Scientist: The target is the CheW-like domain of chemotaxis protein CheA from Cereibacter sphaeroides: VLDGMVVDVGGQTMVVPVSAIVETLRPRPADIHVLGSGDQVVAIRGSLVPIVDCGSIFGFRAPVRSYEESVLLLVETARQKLCALVVDTIHDQRQVVIKGLENGYGRIPGVAAATILGDGRIALIIAPEEAVDIGTS

The starting antibody Fv is: VH: EVQLVQSGAEVKKPGSSVKVSCKASGYNFRYSGISWVRQAPGQGLEWMGEIDIENGVTYYAQKFQGRVTITADESTSTAYMELSSLRSEDTAVYYCARIRYLSGAILYWGQGTLVTVSS VL: NFMLTQPHSVSESPGKTVTISCTRSSGDVLIHSIQWYQQRPGSAPTTVIYRNSNRLSGVPDRFSGSIDSSSNSASLTISGLKTEDEADYYCQSGDTRGTVSVFGGGTKLTVL

Predicted structure:
């Protein structure tokens, strides 16, 4: 059993472990900055936090160009290292039953497990630290 | 063990200022924030403002309209809240509180400092 | 800006379960999480629940937090009530950038 944030990314329903989430927010356009490298960051209370677009790293959609209609999930992957995972919407916060990734799915980078939602759909549970590693490598 | 130890009670006259200190220990002061919350006698909790220690950025509740100043000294791990132009309705217990990162969620509270404003 | 609304008081007998509500007037509780604080008479507040459902270390597991997104509200549930639970309970929320923080009006819990 996992306390999970049920989200939408590129039309796919996914779950993010609540224990990994430090904070949630909707960014303002003025908070989004593009570094010289082209990488995007969000300014939060005077800190610049790297952005990782879940839709991009899982291949569900092209990277968004404007995050103002998105929700950012701040996750902490190492002590005092913050990263903002981009999701499209938040649907709910609920407890879900963890299912292993069975023979049909195998090992999926950035995914820890699966669950069956109350409507019978299968949702993949994001491994936040691994997803951040993928998005920042 | 996280501790927030505040300065002692004060009695002030209307129109004066008070500066309450809050000494933190048991955690890395730089990488956390300090919030200030007050409680008038028989009343609820009222947020006054906070400071992000690492960046020095402060946020204040509109109600205090430039009367409050929050500062911190990393070398002594101490935060300060100064409230000016005191009025009788500023009589309250003033708390400092440790907030988590950027979330503003309060994890630990100081013991409180009673400030009495009377003529 | 937004408000947090709590009932003024609740009461219940020892050993029973009580639920204290907190409704956020605008802005989604899924994004803007709710914290819960306990304040016994004459004492400083202590943190019970943060980010809707997380117990602070040392808080008994008979305290739990939940949210209901359809009503944009949070609940603090205390089971197995003890006389020592008699206190004021405050919810708190803000914008997640830390520029605004708001407390509810508080709920006095009486254990009869």
């Amino acid at each position: 059993v996992l306390d999970g944030m049920v989200v939408d990314v590129g039309g796919q329903t996914m779950v993010v472990p609540v224990s990994a989430i430090v904070e949630t927010l909707r960014p303002r356009p003025a908070d989004i900055h593009v570094l010289g490298s082209g990488d995007q960051v969000v300014a939060i209370r005077g800190s610049l936090v790297p952005i990782v677009d879940c839709g991009s790293i899982f291949g569900f959609r092209a990277p968004v160009r404007s995050y103002e209609e998105s929700v950012l999930l701040l996750v902490e992957t190492a002590r005092q290292k913050l990263c903002a995972l981009v999701v499209d919407t938040i649907h709910d916060q609920r407890q879900v039953v963890i299912k292993g990734l069975e023979n049909g799915y195998g090992r999926i980078p950035g995914v820890a497990a699966a669950t069956i939602l109350g409507d019978g759909r299968i949702a993949l549970i994001i491994a936040p630290e691994e997803a951040v590693d993928i998005g920042t490598s | 063990e996280v501790q927030l130890v505040q300065s002692g009670a004060e009695v002030k006259k209307p129109g004066s200022s008070v500066k309450v200190s809050c000494k933190a220990s048991g955690y890395n002061f730089r990488y956390s924030g300090i919030s200030w919350v007050r409680q008038a006698p028989g009343q609820g909790l009222e947020w006054m403002g906070e400071i992000d220690i690492e960046n020095g950025v402060t946020y204040y509740a509109q109600k205090f309209q430039g009367r409050v100043t929050i500062t911190a000294d990393e070398s002594t791990s101490t935060a300060y809240m100064e409230l000016s132009s005191l009025r009788s309705e500023d009589t309250a217990v003033y708390y400092c509180a440790r907030i988590r990162y950027l979330s503003g969620a309060i994890l630990y509270w100081g013991q409180g400092t009673l400030v009495t404003v009377s003529s | 800006n937004f408000m947090l609304t709590q009932p003024h008081s609740v009461s219940e007998s020892p050993g029973k379960t009580v639920t204290i509500s907190c409704t956020r007037s605008s802005g989604d509780v899924l994004i803007h999480s709710i914290q819960w604080y306990q304040q016994r008479p004459g004492s400083a507040p202590t943190t019970v629940i943060y980010r809707n459902s997380n117990r602070l270390s040392g808080v008994p597991d008979r305290f739990s937090g939940s949210i209901d997104s359809s009503s944009n509200s949070a609940s603090l549930t205390i089971s197995g009530l003890k006389t020592e639970d008699e206190a004021d309970y405050y919810c708190q929320s803000g914008d997640t950038r830390g520029t605004v923080s708001v407390f509810g009006g508080g709920t006095k819990l009486t254990v009869l």

Where do they meet?

Colleague: Mostly on target strands and adjoining loops. The heavy chain gathers around target Arg45, while the light chain reaches target Ile21 to Arg28 and Ile90 to Gln93. Antibody residues are labelled heavy or light and numbered sequentially along each chain. All structures and binding effects here are computed predictions, not laboratory measurements.

Scientist: Light Leu30, in CDR-L1, rests against target Ile90 and Asp92. What does light L30I do?

Colleague: The predicted effect is negative, so the start remains the current lead. No reliable bound arrangement emerges. Both side chains are equally large and hydrophobic, so isoleucine's branch near the backbone may be what fits poorly.

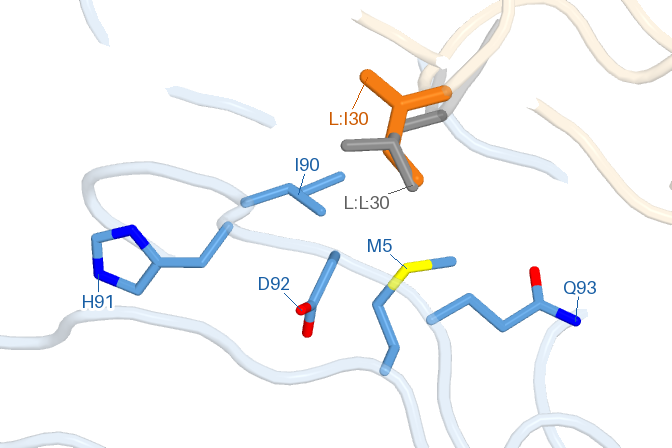
Light L30I, with the old side chain gray, the new one orange, and target residues including Ile90 and Asp92 blue. The close-ups each come from a single predicted structure, whose polar contacts are dashed; the text counts only contacts that most of the models share.

Scientist: And heavy S103Y/light I31N/light R97Q? Heavy Ser103 touches target Glu23, light Ile31 lies along target Thr24 to Arg26, and light Arg97 forms a salt bridge with target Asp31.

Colleague: This design is predicted to weaken binding greatly and is dropped. Its placement is uncertain. Crowding by tyrosine, lost hydrophobic contact or the missing charge pair could each contribute.

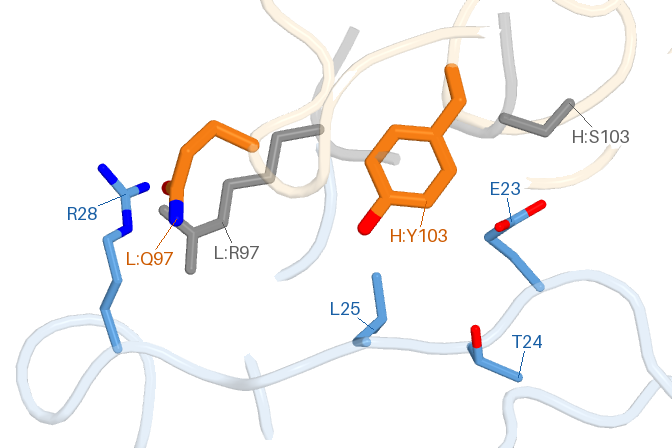
Light R97Q and heavy S103Y near target Glu23 and Arg28, with the old binder overlaid on the new pose.

Scientist: In CDR-L2, light Arg51 touches target Val22 and hydrogen-bonds to the target Ile21 backbone. What about light R51W?

Colleague: Predicted binding is essentially unchanged, so arginine stays. Tryptophan covers target Met5, Val18, Ile21, Val22 and Thr24 and bonds to Val22's backbone. That largely nonpolar patch seems to suit a ring, but losses elsewhere, including heavy Asn55's bond to target Ser47, may offset it.

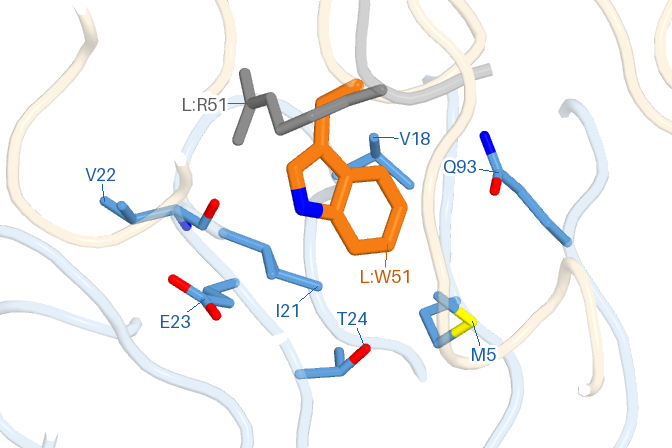
Light R51W among target Met5, Val18, Ile21 and Val22.

Scientist: Take heavy N55Q/light I31Q/light R97Y. Heavy Asn55 contacts target Gly46 and Ser47, while light Ile31 and Arg97 bond to the target backbone at Thr24 and Arg26, respectively.

Colleague: The predicted effect is strongly negative, and nothing is kept. The new contacts cannot be trusted. Both designs replacing light Ile31 and Arg97 fare badly, suggesting that at least one matters, though neither is changed alone.

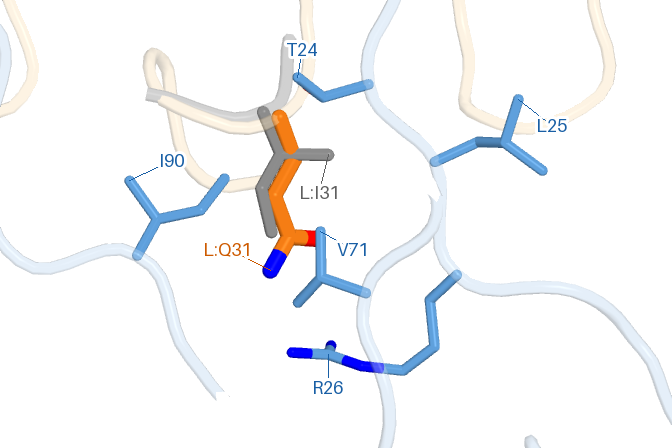
Light I31Q beside target Thr24, Leu25 and Arg26.

Scientist: What of heavy I99Q/light L30Q? Heavy Ile99, in CDR-H3, only grazes target Arg45, and light Leu30 sits on target Ile90 and Asp92.

Colleague: The pair is predicted to weaken binding sharply, so the current lead stands. There is no dependable pose. Polar glutamine may be a poor partner for target Ile90, or may unsettle the base of CDR-H3.

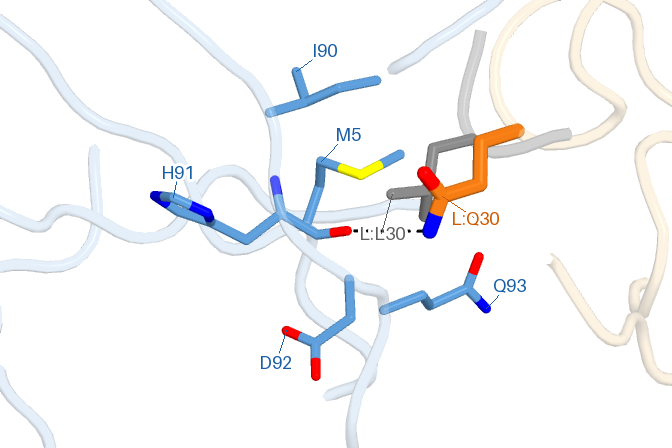
Light L30Q near target Ile90, Asp92 and Gln93.

Scientist: Heavy Asp52, in CDR-H2, lies against target Arg45 in a salt bridge. How does heavy D52S fare?

Colleague: It is predicted to strengthen binding greatly and becomes the current lead. Serine hardly reaches that arginine, but heavy Glu54 now bonds to target Ser47 and heavy Asn55 to the target Gly46 backbone, although heavy Leu102 loses contacts with target Ile44 and Arg45. Heavy Glu50 already pairs with the arginine, so perhaps a second acid costs more to bury than it returns.

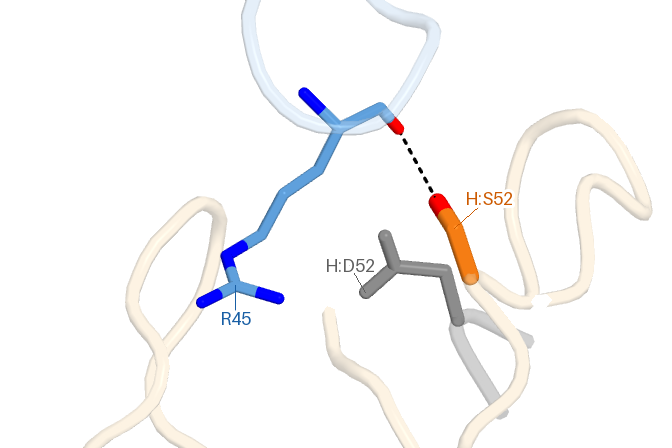
Heavy D52S beside target Arg45.

Scientist: On that background, consider heavy Y31R/heavy G104T/light S53V. Heavy Tyr31 has no stable target contact, heavy Gly104 skims target Glu23 and Arg45, and light Ser53 bonds to target Gln93.

Colleague: The predicted effect is positive, and all three swaps carry forward. From CDR-H1, heavy Arg31 forms a salt bridge with target Glu76 and bonds to the target Gln80 backbone. Heavy Thr104 and light Val53 make only faint contact, while heavy Ser103 gains a bond to target Glu23. The new charge pair is a plausible contributor, but its share isn't isolated.

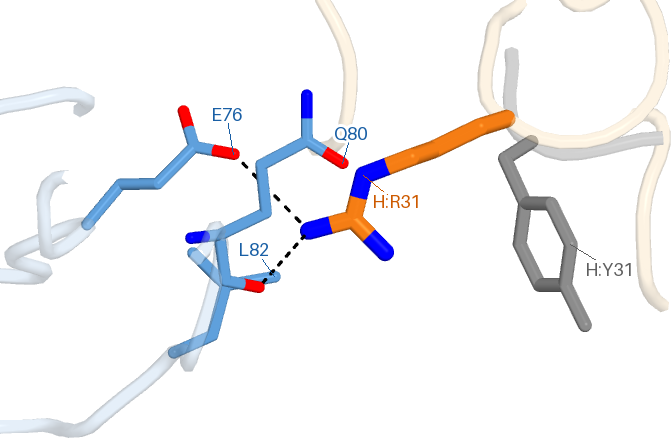
Heavy Y31R with target Glu76, Gln80 and Leu82.

Scientist: Heavy Tyr59, in CDR-H2, now just brushes target Arg45 and Gly46. What happens with heavy Y59Q?

Colleague: The predicted effect is neutral, so tyrosine remains. Glutamine makes no lasting target contact, which suggests the ring contributes little here.

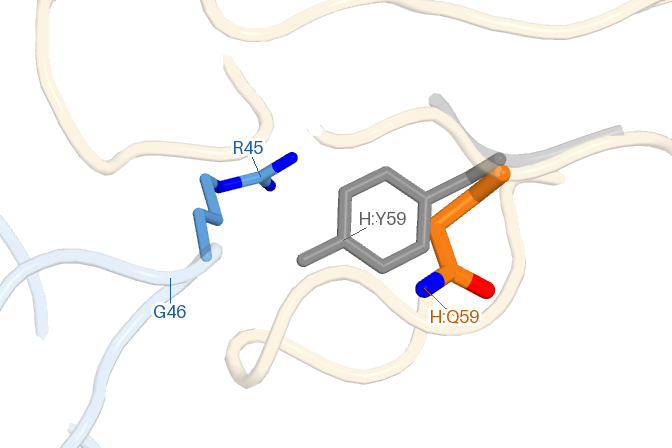
Heavy Y59Q near target Arg45 and Gly46.

Scientist: And heavy Y59Q/T104E, which also replaces the threonine lightly touching target Glu23 and Arg45?

Colleague: Predicted binding holds level, and neither swap is kept. Heavy Gln59 again finds no steady partner, and heavy Glu104 sits near the like-charged target Glu23. Gains elsewhere, such as heavy Ser103 bonding to the target Val22 backbone, may balance any repulsion.

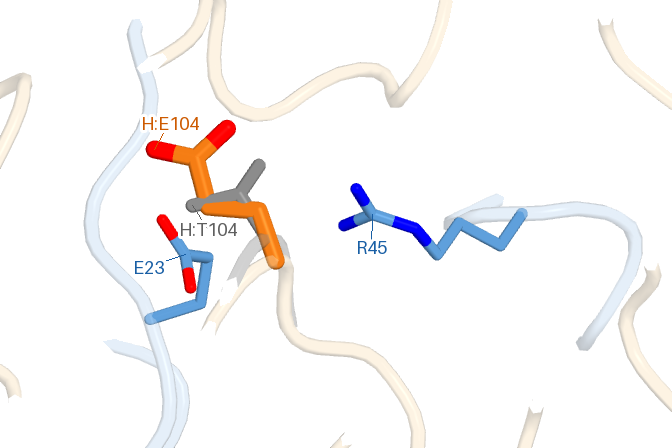
Heavy T104E with target Glu23 and Arg45.

Scientist: In CDR-L3, light Thr96 grazes target Thr24 and Leu25, and light Gly98 grazes target Arg45. What about light T96L/G98E?

Colleague: Little changes in predicted binding, so the current lead stays. Leucine settles against target Glu23, Ile44 and Arg45, and glutamate pairs with target Arg28. However, light Arg51 loses its links to target Glu23 and Thr24, possibly cancelling those gains.

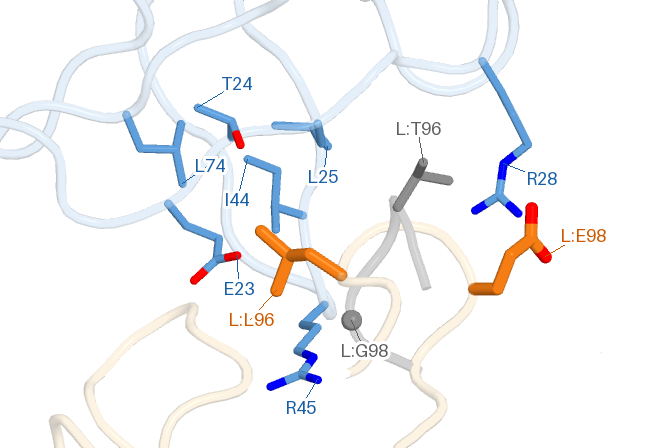
Light T96L/G98E near target Arg28, Ile44 and Arg45, with the old binder overlaid on the new pose.

Scientist: How about heavy S52V/A105T? Heavy Ser52 scarcely meets target Arg45, and heavy Ala105 has no consistent target contact.

Colleague: The predicted effect is slightly positive, making this the current lead. Valine only brushes target Arg45, and threonine target Glu23. Elsewhere, heavy Leu102 trades target Leu74 for Leu82, among other shifts. The contacts don't clearly explain the small gain.

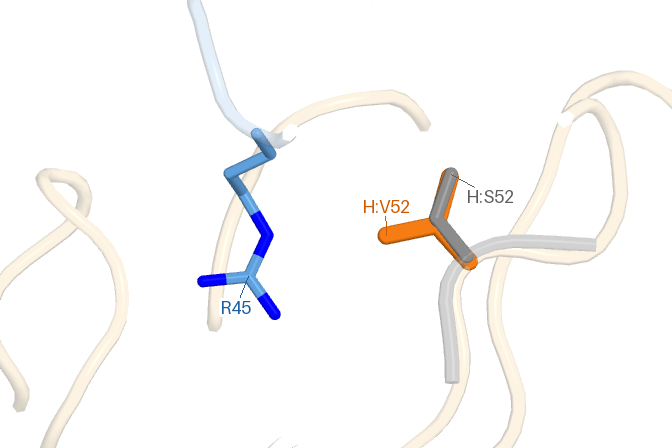
Heavy S52V beside target Arg45.

Scientist: In CDR-H3, heavy Leu102 presses on target Ser47 and Leu82, and heavy Ser103 bonds to target Glu23. What does heavy L102T/S103Q do?

Colleague: It is predicted to weaken binding severely and is set aside. The complex is too uncertain to read. Threonine may cover too little surface, or glutamine may be too long where serine fits. The earlier design with heavy Tyr103 is consistent with the second idea.

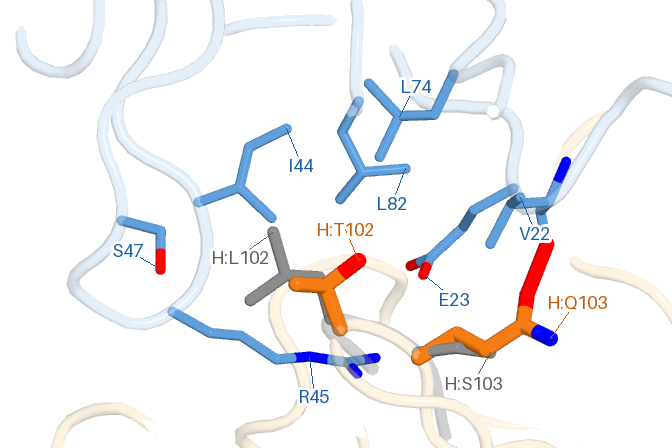
Heavy L102T/S103Q among target Glu23, Ser47 and Leu82.

Scientist: And heavy I99L/light N54L? Heavy Ile99 has marginal contact with target Arg45, as does light Asn54 with target Val18.

Colleague: Together they are predicted to strengthen binding, and both join the current lead. Light Leu54 lies against target Val18 and Ser19 in a helix, while heavy Leu99 remains marginal. The heavy Thr104 backbone also gains a bond to target Glu23. Covering the target's valine with a nonpolar side chain may help, though either swap could be responsible.

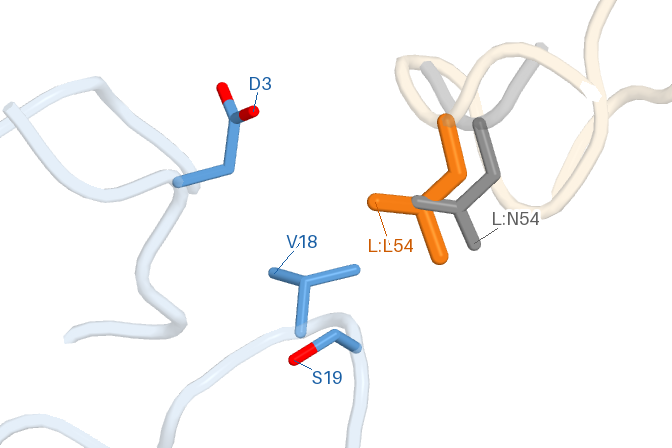
Light N54L with target Asp3, Val18 and Ser19.

Scientist: What about heavy L102Q/heavy T105N/light T96F? Heavy Leu102 still meets target Ser47 and Leu82, heavy Thr105 skims target Glu23, and light Thr96 skims target Leu25 and Arg26.

Colleague: Predicted binding is about the same, so these are not adopted. Glutamine bonds to target Ser47 while still touching Leu82, asparagine makes little contact, and phenylalanine spreads over target Glu23, Leu25, Ile44, Arg45 and Leu74. Losses elsewhere, including heavy Tyr101's contact with target Leu82, may even things out.

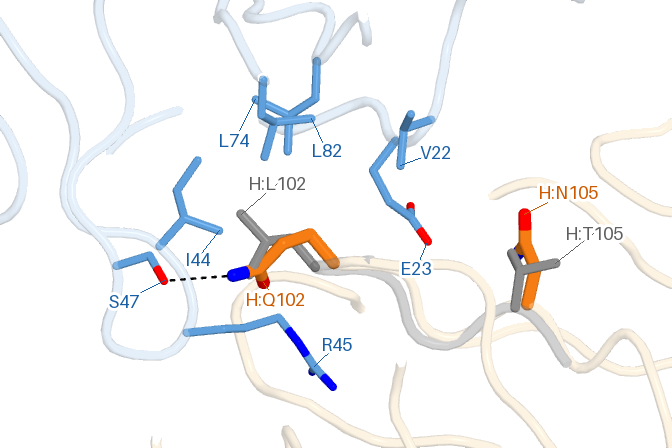
Heavy L102Q/T105N near target Glu23, Ser47 and Leu82.

Scientist: Which design comes out best overall?

Colleague: The one carrying heavy Y31R/D52V/I99L/G104T/A105T and light S53V/N54L. It has a confidently modelled interface and is predicted to bind far better than the start: VH: EVQLVQSGAEVKKPGSSVKVSCKASGYNFRRSGISWVRQAPGQGLEWMGEIVIENGVTYYAQKFQGRVTITADESTSTAYMELSSLRSEDTAVYYCARLRYLSTTILYWGQGTLVTVSS VL: NFMLTQPHSVSESPGKTVTISCTRSSGDVLIHSIQWYQQRPGSAPTTVIYRNVLRLSGVPDRFSGSIDSSSNSASLTISGLKTEDEADYYCQSGDTRGTVSVFGGGTKLTVL

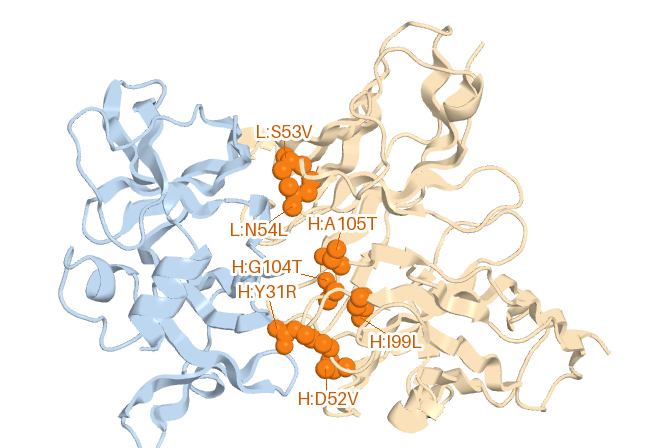
The whole final complex, with the target pale blue, the binder pale orange, and side chains that differ from the start as orange spheres.

Scientist: So what does this target want from a binder?

Colleague: Around target Arg45, the predictions favor an acid at heavy 50 and a small, uncharged residue at heavy 52, the clearest single-swap gain. Polar heavy Glu54 and Asn55 engage target Ser47 nearby. With evidence only from combined swaps, they also favor heavy Arg31 facing target Glu76, light Leu54 on target Val18, and the small heavy Ser103 bonding to target Glu23.

They favor keeping leucine at light 30, where even isoleucine is costly. They argue against replacing the hydrophobic light Ile31 and charged light Arg97 together, or shortening heavy 102 while enlarging heavy 103. Designs with bulkier hydrophobic residues at light 51 or 96 gain local contacts without a predicted benefit, so weigh each added contact against what the rest of the interface loses.